# A helical minibinder against a Psychrilyobacter DUF952 protein

The starting design is an 83-residue minibinder that lays its second and third helices against a DUF952 domain-containing protein from Psychrilyobacter. All structures and binding outcomes here are computed predictions, not laboratory measurements.

Target sequence, possibly one domain of the protein: MIFHIVDKDYWLSQVSSGEYLTSCLDSEGFIHCSDLHKVTHVANQIYKGVKNLILLCIDEDKVHAEVKWEDLYNLNYDYPHIYGVLNIEAVISIHEFEPNEKGCFSIPNDLI

Starting design: GKSRKEKFDELEKRVKKLLKERKFREVFRAIREYLRSSDLSEETIKEMGEELFLIGHRGLYPKELSEALEKWLENLRKAVEND

Backbone model:
Amino acid sequence: MIFHIVDKDYWLSQVSSGEYLTSCLDSEGFIHCSDLHKVTHVANQIYKGVKNLILLCIDEDKVHAEVKWEDLYNLNYDYPHIYGVLNIEAVISIHEFEPNEKGCFSIPNDLI
Amino acid sequence: GKSRKEKFDELEKRVKKLLKERKFREVFRAIREYLRSSDLSEETIKEMGEELFLIGHRGLYPKELSEALEKWLENLRKAVEND
């Protein structure tokens, strides 16, 4: 199970076209994801206080593009990267991902 | 060998050229290669790598991405000068 954070309206605009891609696919060659243990760390670093986000739960076995677990940035931790567009059927659940009053994120209760 | 300053100056020239051409894949590749072969302290490399990871993860559009990478490069210059 791998996770991707995205703006809800952006996701909805992409789903209507049948596939999902981000600007980082063009700029880095892959879509950034994380495992469950790191997803809130990433959110709190770059999305603190940002509203209207959703968390995509992705079954990596259903992803058509190559998924690589790698450490490209000397973090001593492997993150999952999707090397192509994300086929929508690989997203097995979607969760509201809202910050608390301090702007911090936690794992959605309906994901447990 | 090249000095730490010479290695940074070469990276800076390469990255600025690539940014003008909007060849972001090559920018990220060049920076990752530099950090991998750098003689900066392990802590500095990890801090600069974390910052770069978060820039990539934000999914910025080309203009904002260029601005973030130029700021990252300035932060690296300061780290090189202080190390």
């Amino acid at each position: 199970m791998i996770f991707h954070i995205v703006d809800k309206d952006y996701w909805l605009s992409q789903v209507s076209s049948g596939e999902y891609l981000t600007s980082c696919l063009d700029s880095e060659g892959f879509i950034h994801c994380s495992d469950l243990h790191k997803v809130t760390h990433v959110a709190n670093q770059i999305y603190k206080g940002v509203k209207n986000l959703i968390l995509l739960c992705i079954d990596e076995d259903k992803v058509h593009a190559e998924v690589k677990w790698e450490d490209l940035y000397n973090l001593n931790y492997d993150y999952p990267h999707i090397y192509g567009v994300l086929n929508i059927e690989a997203v097995i659940s979607i969760h509201e991902f809202e910050p608390n009053e301090k702007g911090c994120f936690s794992i959605p209760n309906d994901l447990i | 060998g090249k000095s730490r300053k010479e290695k940074f100056d070469e990276l800076e020239k390469r990255v600025k050229k690539l940014l003008k051409e909007r060849k972001f894949r090559e920018v990220f590749r060049a920076i990752r290669e530099y950090l991998r072969s750098s003689d900066l302290s392990e802590e500095t490399i990890k801090e600069m790598g974390e910052e770069l990871f978060l820039i990539g993860h934000r999914g910025l559009y080309p203009k904002e991405l260029s601005e973030a990478l130029e700021k990252w490069l300035e932060n690296l210059r300061k780290a090189v000068e202080n190390d």

On binder helix 2, Arg25 hydrogen-bonds to the target backbone from Leu25 to Ser27, while Phe24, Phe28 and Arg32 meet target Ser27, Glu28 and Tyr73, respectively. On helix 3, Phe53 nestles among target His32, Val42, Tyr73, Leu75 and Tyr79, and Glu50 hydrogen-bonds to target His41. Each step alters the best design so far, the parent sequence, and is judged against it.

## The two contact helices

Step 1 puts glutamine in place of binder Arg25 and phenylalanine in place of Ile45. Think of the pair as a downgrade to predicted binding. The shorter glutamine loses the hydrogen bond to target Leu25, Phe45 only grazes target Asn74, and binder Arg32 lets go of target Tyr73. Either substitution could be responsible.

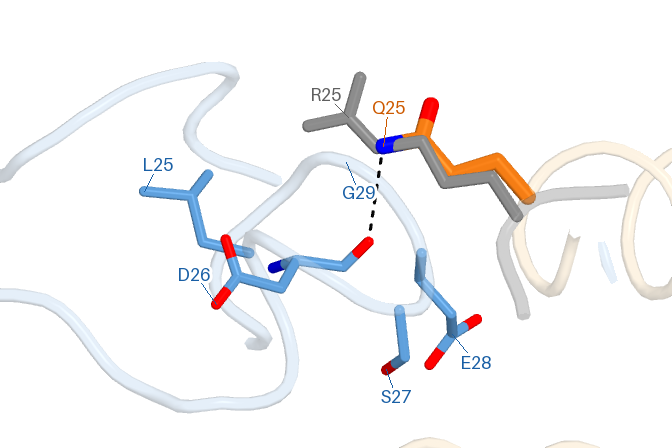
Glutamine (orange) in place of binder Arg25 (gray), with target Leu25 through Gly29 (blue). Here and below, any dashes link polar atoms that lie close in one sampled model; the text follows the consensus of the predictions, so the two can differ.

Step 2 tries tyrosine in place of binder Phe53 and phenylalanine in place of Leu65, on helix 4. If these substitutions are made, binding is predicted to be far poorer. No reliable bound arrangement emerges, so any cost of burying tyrosine's hydroxyl remains conjecture.

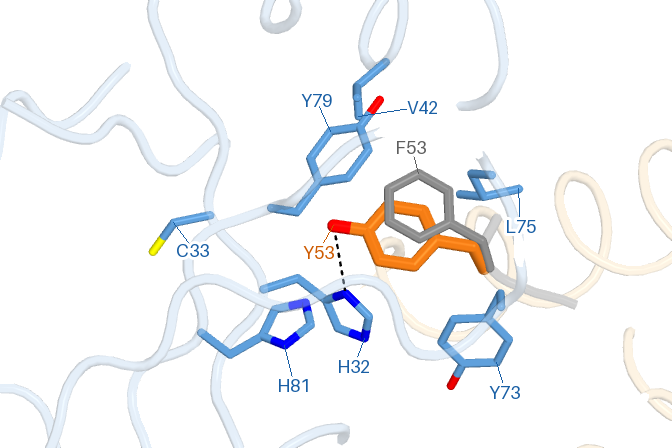
Tyrosine in place of binder Phe53, among target His32, Val42, Tyr73, Leu75 and Tyr79.

In step 3, glutamine in place of binder Lys46, with alanine in place of His57, appears beneficial to modelled binding. Gln46, like the lysine, only skims the target loop around Asn74. Ala57 keeps target His32 but gives up Val42 and Ile46. A small residue may fit more comfortably there, though the contacts do not explain the gain. Both substitutions enter the parent sequence.

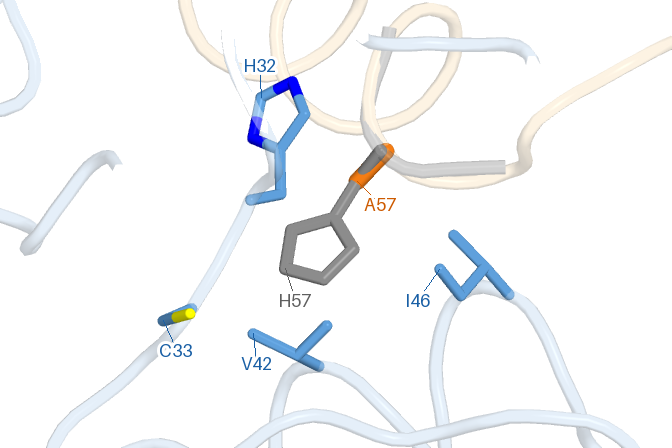
Alanine in place of binder His57, near target His32, Val42 and Ile46.

Step 4 brings proline in place of binder Glu50 and leucine in place of Ala57. In that event, affinity is expected to decrease. Pro50 rests on target Leu75 without the hydrogen bond to His41, and proline tends to disrupt helices. Leu57 reaches target Val42 and Ile46, but binder Phe53 loses that valine, which may signal crowding.

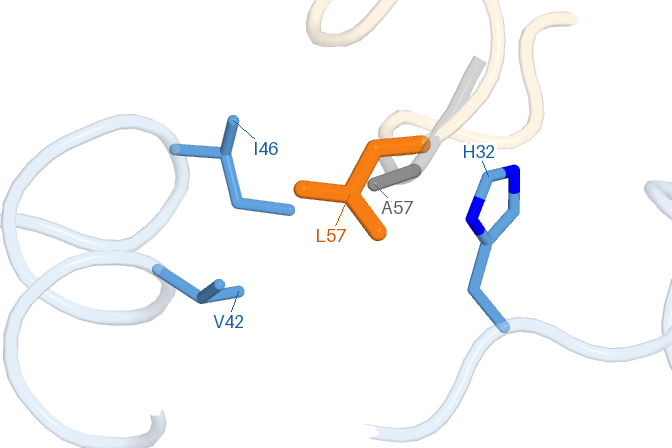
Leucine in place of binder Ala57, near target His32, Val42 and Ile46.

## Around target Tyr73 and Ile46

Step 5 sets phenylalanine in place of binder Leu52 and tyrosine in place of Arg58. Think of this as a large downgrade to computed binding. The original residues lean on target Tyr73 and Ile46, respectively. The rings may be too bulky, but the variant cannot be placed confidently enough to tell.

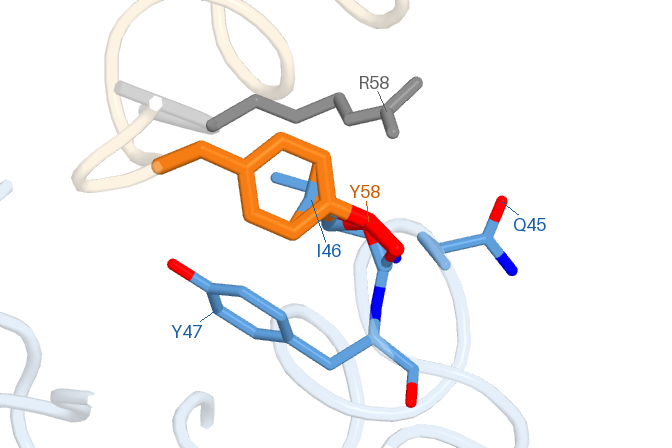
Tyrosine in place of binder Arg58, beside target Gln45, Ile46 and Tyr47.

Step 6 uses glutamine in place of binder Arg32 and methionine in place of Leu54. If both are made, predicted binding is comparable, and the parent sequence stays. Gln32 still lies against target Leu72 and Tyr73, but drops the hydrogen bond to that tyrosine and the parent's salt bridge to target Glu28. Met54 keeps target Gln45 and Ile46. Those polar bonds may be dispensable, or methionine may compensate.

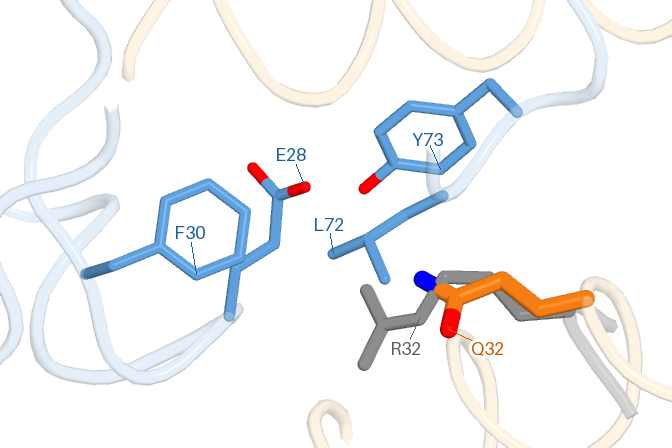
Glutamine in place of binder Arg32, with target Glu28, Leu72 and Tyr73.

In step 7, tryptophan in place of binder Leu52, with valine in place of Phe53, appears severely detrimental to predicted binding. The modelled complex is too uncertain to read. Both original residues touch target Tyr73; plausibly, tryptophan crowds it while the short, branched valine leaves the neighbouring pocket underfilled.

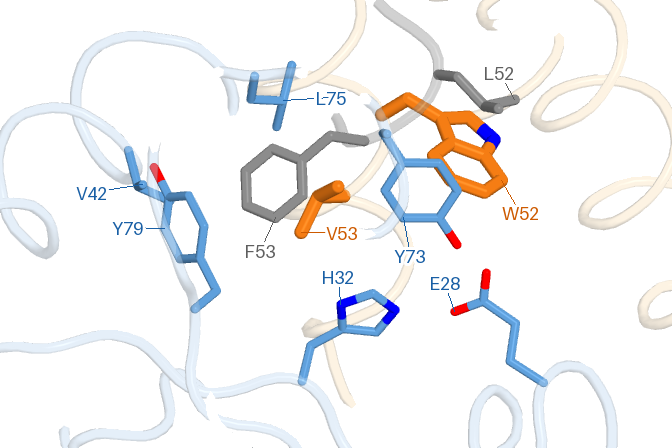
Tryptophan and valine in place of binder Leu52 and Phe53, near target Tyr73, Leu75 and Tyr79.

## The rim and the pocket it surrounds

Step 8 puts tyrosine in place of binder Phe24 and aspartate in place of Leu65. With these substitutions, expected affinity decreases. Tyr24 still rests on target Ser27, while position 65 loses its faint contact with that serine. So small a change explains little; a polar residue at 65 may disturb the binder's own packing.

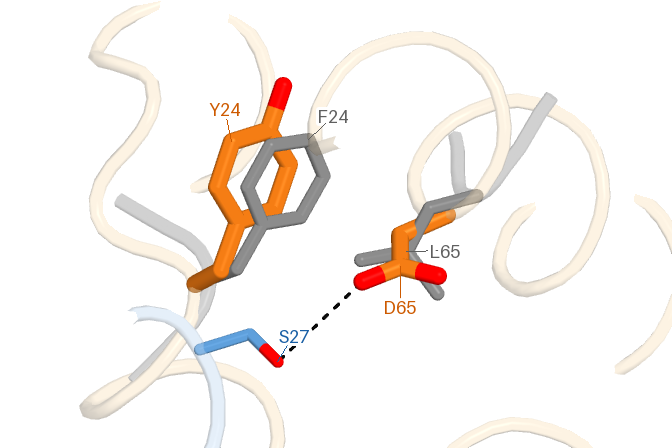
Tyrosine and aspartate in place of binder Phe24 and Leu65, with target Ser27.

Step 9 has methionine in place of binder Arg36 and glutamine in place of Leu60. Count this as a downgrade to modelled binding. Position 36, on helix 2, stops brushing target Asn74, and loop position 60 stays marginally in reach of target Ser23. These contacts leave the decline unexplained.

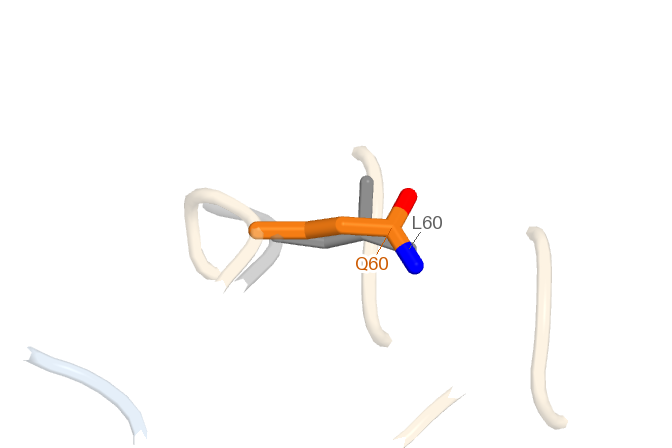
Glutamine in place of binder Leu60, with no target residue close enough to draw.

Step 10 combines valine in place of binder Phe24 with tyrosine in place of Phe53. If these are made, binding is expected to be poorer. Val24 keeps target Ser27, while Tyr53 stays in the pocket but loses target Val42. Both Tyr53 variants fare worse, suggesting an unwelcome hydroxyl, although neither isolates it.

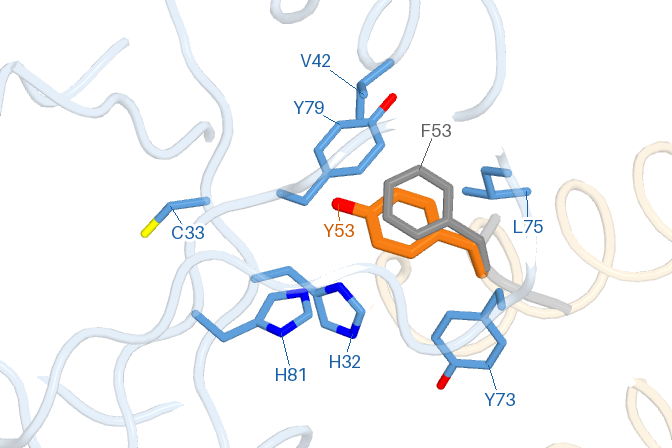
Tyrosine in place of binder Phe53, with target His32, Val42, Tyr73, Leu75 and Tyr79.

In step 11, phenylalanine in place of binder Gly49, with tyrosine in place of Leu52, appears highly detrimental to computed binding. No dependable placement results. In the parent sequence, both helix 3 positions lie near target Tyr73, where there may be little room for their new rings.

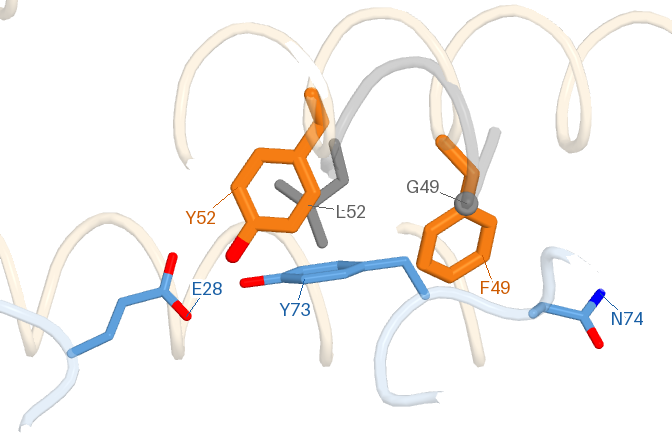
Phenylalanine and tyrosine in place of binder Gly49 and Leu52, near target Glu28, Tyr73 and Asn74.

Step 12 introduces glutamine in place of binder Arg36 and asparagine in place of Leu65. In this case, affinity is predicted to fall. The glancing contacts with target Asn74 and Ser27 persist, so the cause may lie elsewhere, perhaps in lost charge or weaker packing within the binder.

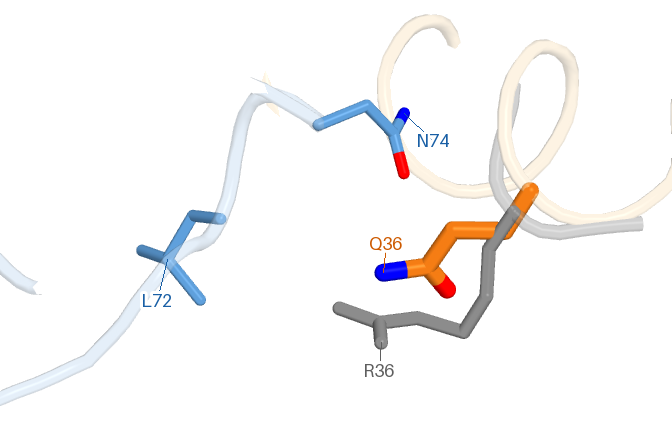
Glutamine in place of binder Arg36, near target Leu72 and Asn74.

## Facing the target's Tyr73 loop

Step 13 puts isoleucine in place of binder Leu52 and methionine in place of Phe53. Think of these as an upgrade to predicted binding. Ile52 holds on to target Tyr73. Met53 releases target His32 and Val42 but keeps Tyr73, Leu75 and Tyr79, and binder Glu42 gains a hydrogen bond to target Asn76. Flexible methionine may let the helix settle against this loop, but the credit belongs to the pair, and both carry forward.

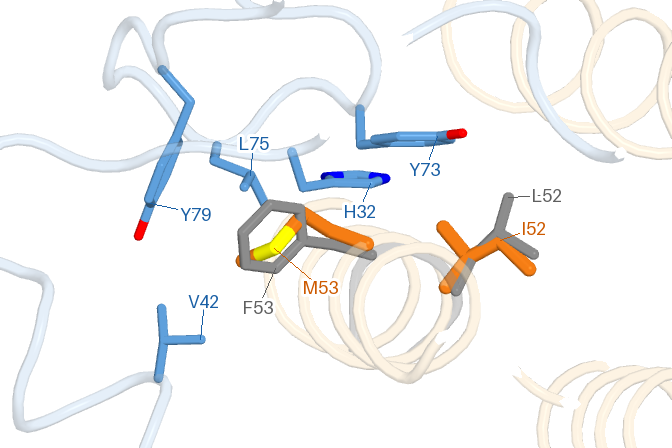
Isoleucine and methionine in place of binder Leu52 and Phe53, among target His32, Val42, Tyr73, Leu75 and Tyr79.

Step 14 tries alanine in place of binder Gly49 and isoleucine in place of Met53. If both are made, modelled binding is much poorer. Ala49 presses on target Tyr73 and Leu75, and binder Gln46 also meets that leucine. Ile53 trades target Leu75 and Tyr79 for His32 and Ile46, while the hydrogen bonds to target Tyr73 and Asn76 vanish. The added methyl group or the branched isoleucine may shift the helix: new contacts need not mean a better fit.

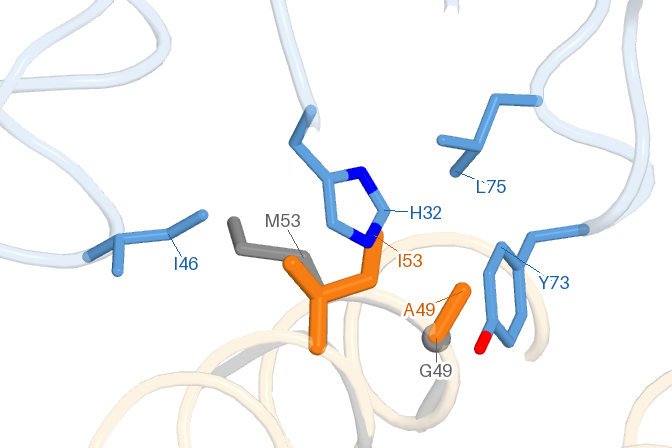
Alanine and isoleucine in place of binder Gly49 and Met53, with the old binder overlaid on the new pose, near target His32, Ile46, Tyr73 and Leu75.

In step 15, methionine in place of binder Lys5, with tryptophan in place of Phe28, appears beneficial to predicted binding. Trp28 keeps target Glu28 and exchanges Ser27 for Tyr73. Target Ser23 gains a backbone hydrogen bond with binder Leu60 and contact with binder Tyr61. Position 5, on helix 1, has no lasting target contact, so the larger ring is the likelier cause, though it is not tested alone. Both join the parent sequence.

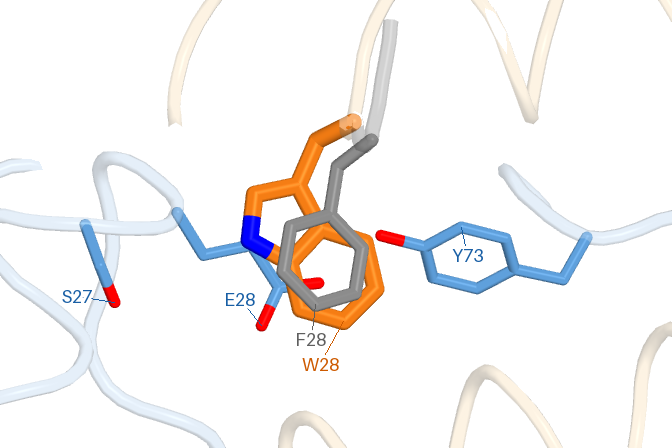
Tryptophan in place of binder Phe28, beside target Ser27, Glu28 and Tyr73.

## Beside target Gln45 and Ile46

Step 16 brings lysine in place of binder Arg58 and glutamine in place of Tyr61. In that event, predicted affinity stays about level, and neither is kept. Lysine, also long and positive, preserves the contact with target Ile46. Gln61 loosens from target Ser23, and binder Arg32 loses its salt bridge, at no evident net cost.

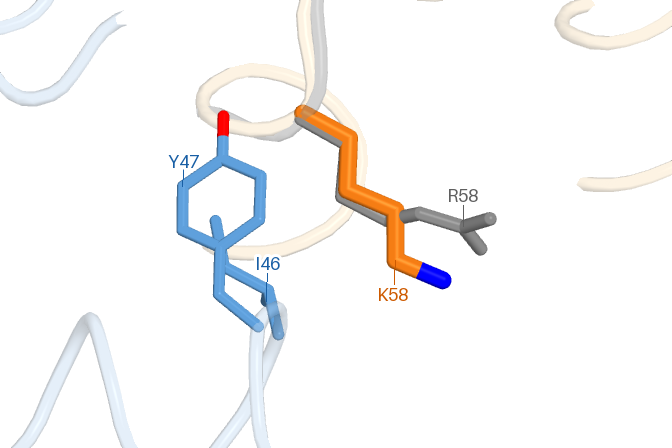
Lysine in place of binder Arg58, beside target Ile46 and Tyr47.

Step 17 sets leucine in place of binder Met53 and serine in place of Leu54. Regard this as a downgrade to computed binding. Leu53 loses target Tyr73, while small, polar Ser54 leaves target Val42 and scarcely reaches Gln45 and Ile46. Binder Glu50 picks up target Leu75, apparently too little to offset the lost hydrophobic packing.

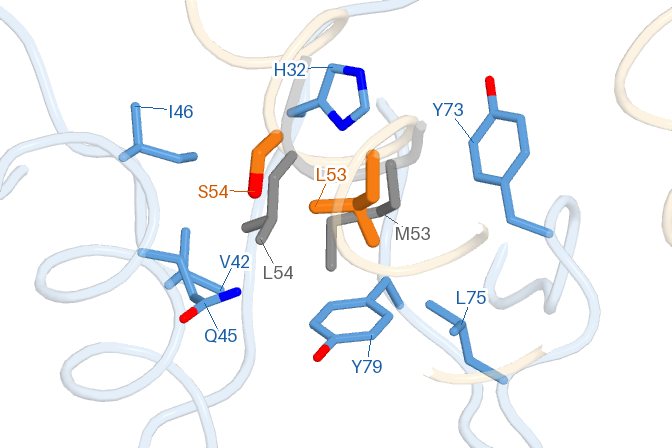
Leucine and serine in place of binder Met53 and Leu54, with target Val42, Gln45, Ile46, Tyr73, Leu75 and Tyr79.

## The interface as a whole

The best design, from step 15, carries Met5, Trp28, Gln46, Ile52, Met53 and Ala57. It is predicted to bind far better than the start, through a confidently modelled interface.

Final design: GKSRMEKFDELEKRVKKLLKERKFREVWRAIREYLRSSDLSEETIQEMGEEIMLIGARGLYPKELSEALEKWLENLRKAVEND

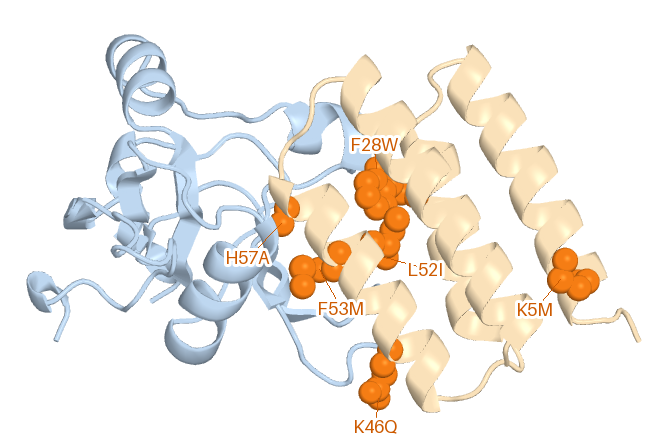
The final complex, with the target pale blue, the binder pale orange and side chains that differ from the start as orange spheres.

The predictions favor a binder built around target Tyr73 and the hydrophobic surface beside it. On helix 3, that means an aliphatic residue at 52, flexible methionine at 53, leucine or methionine at 54, glycine at 49 and a small residue at 57. On helix 2, they favor tryptophan at 28. Binder Arg25 and Glu50 supply hydrogen bonds that seem worth keeping, whereas glutamine at 32 and lysine at 58 appear tolerated.

They disfavor binders with aromatic rings at 49 or 52, proline at 50, tyrosine or branched aliphatic residues at 53, serine at 54, or replacements for Phe24, Arg36 or Leu65. Because every substitution comes paired with another, each preference remains an inference.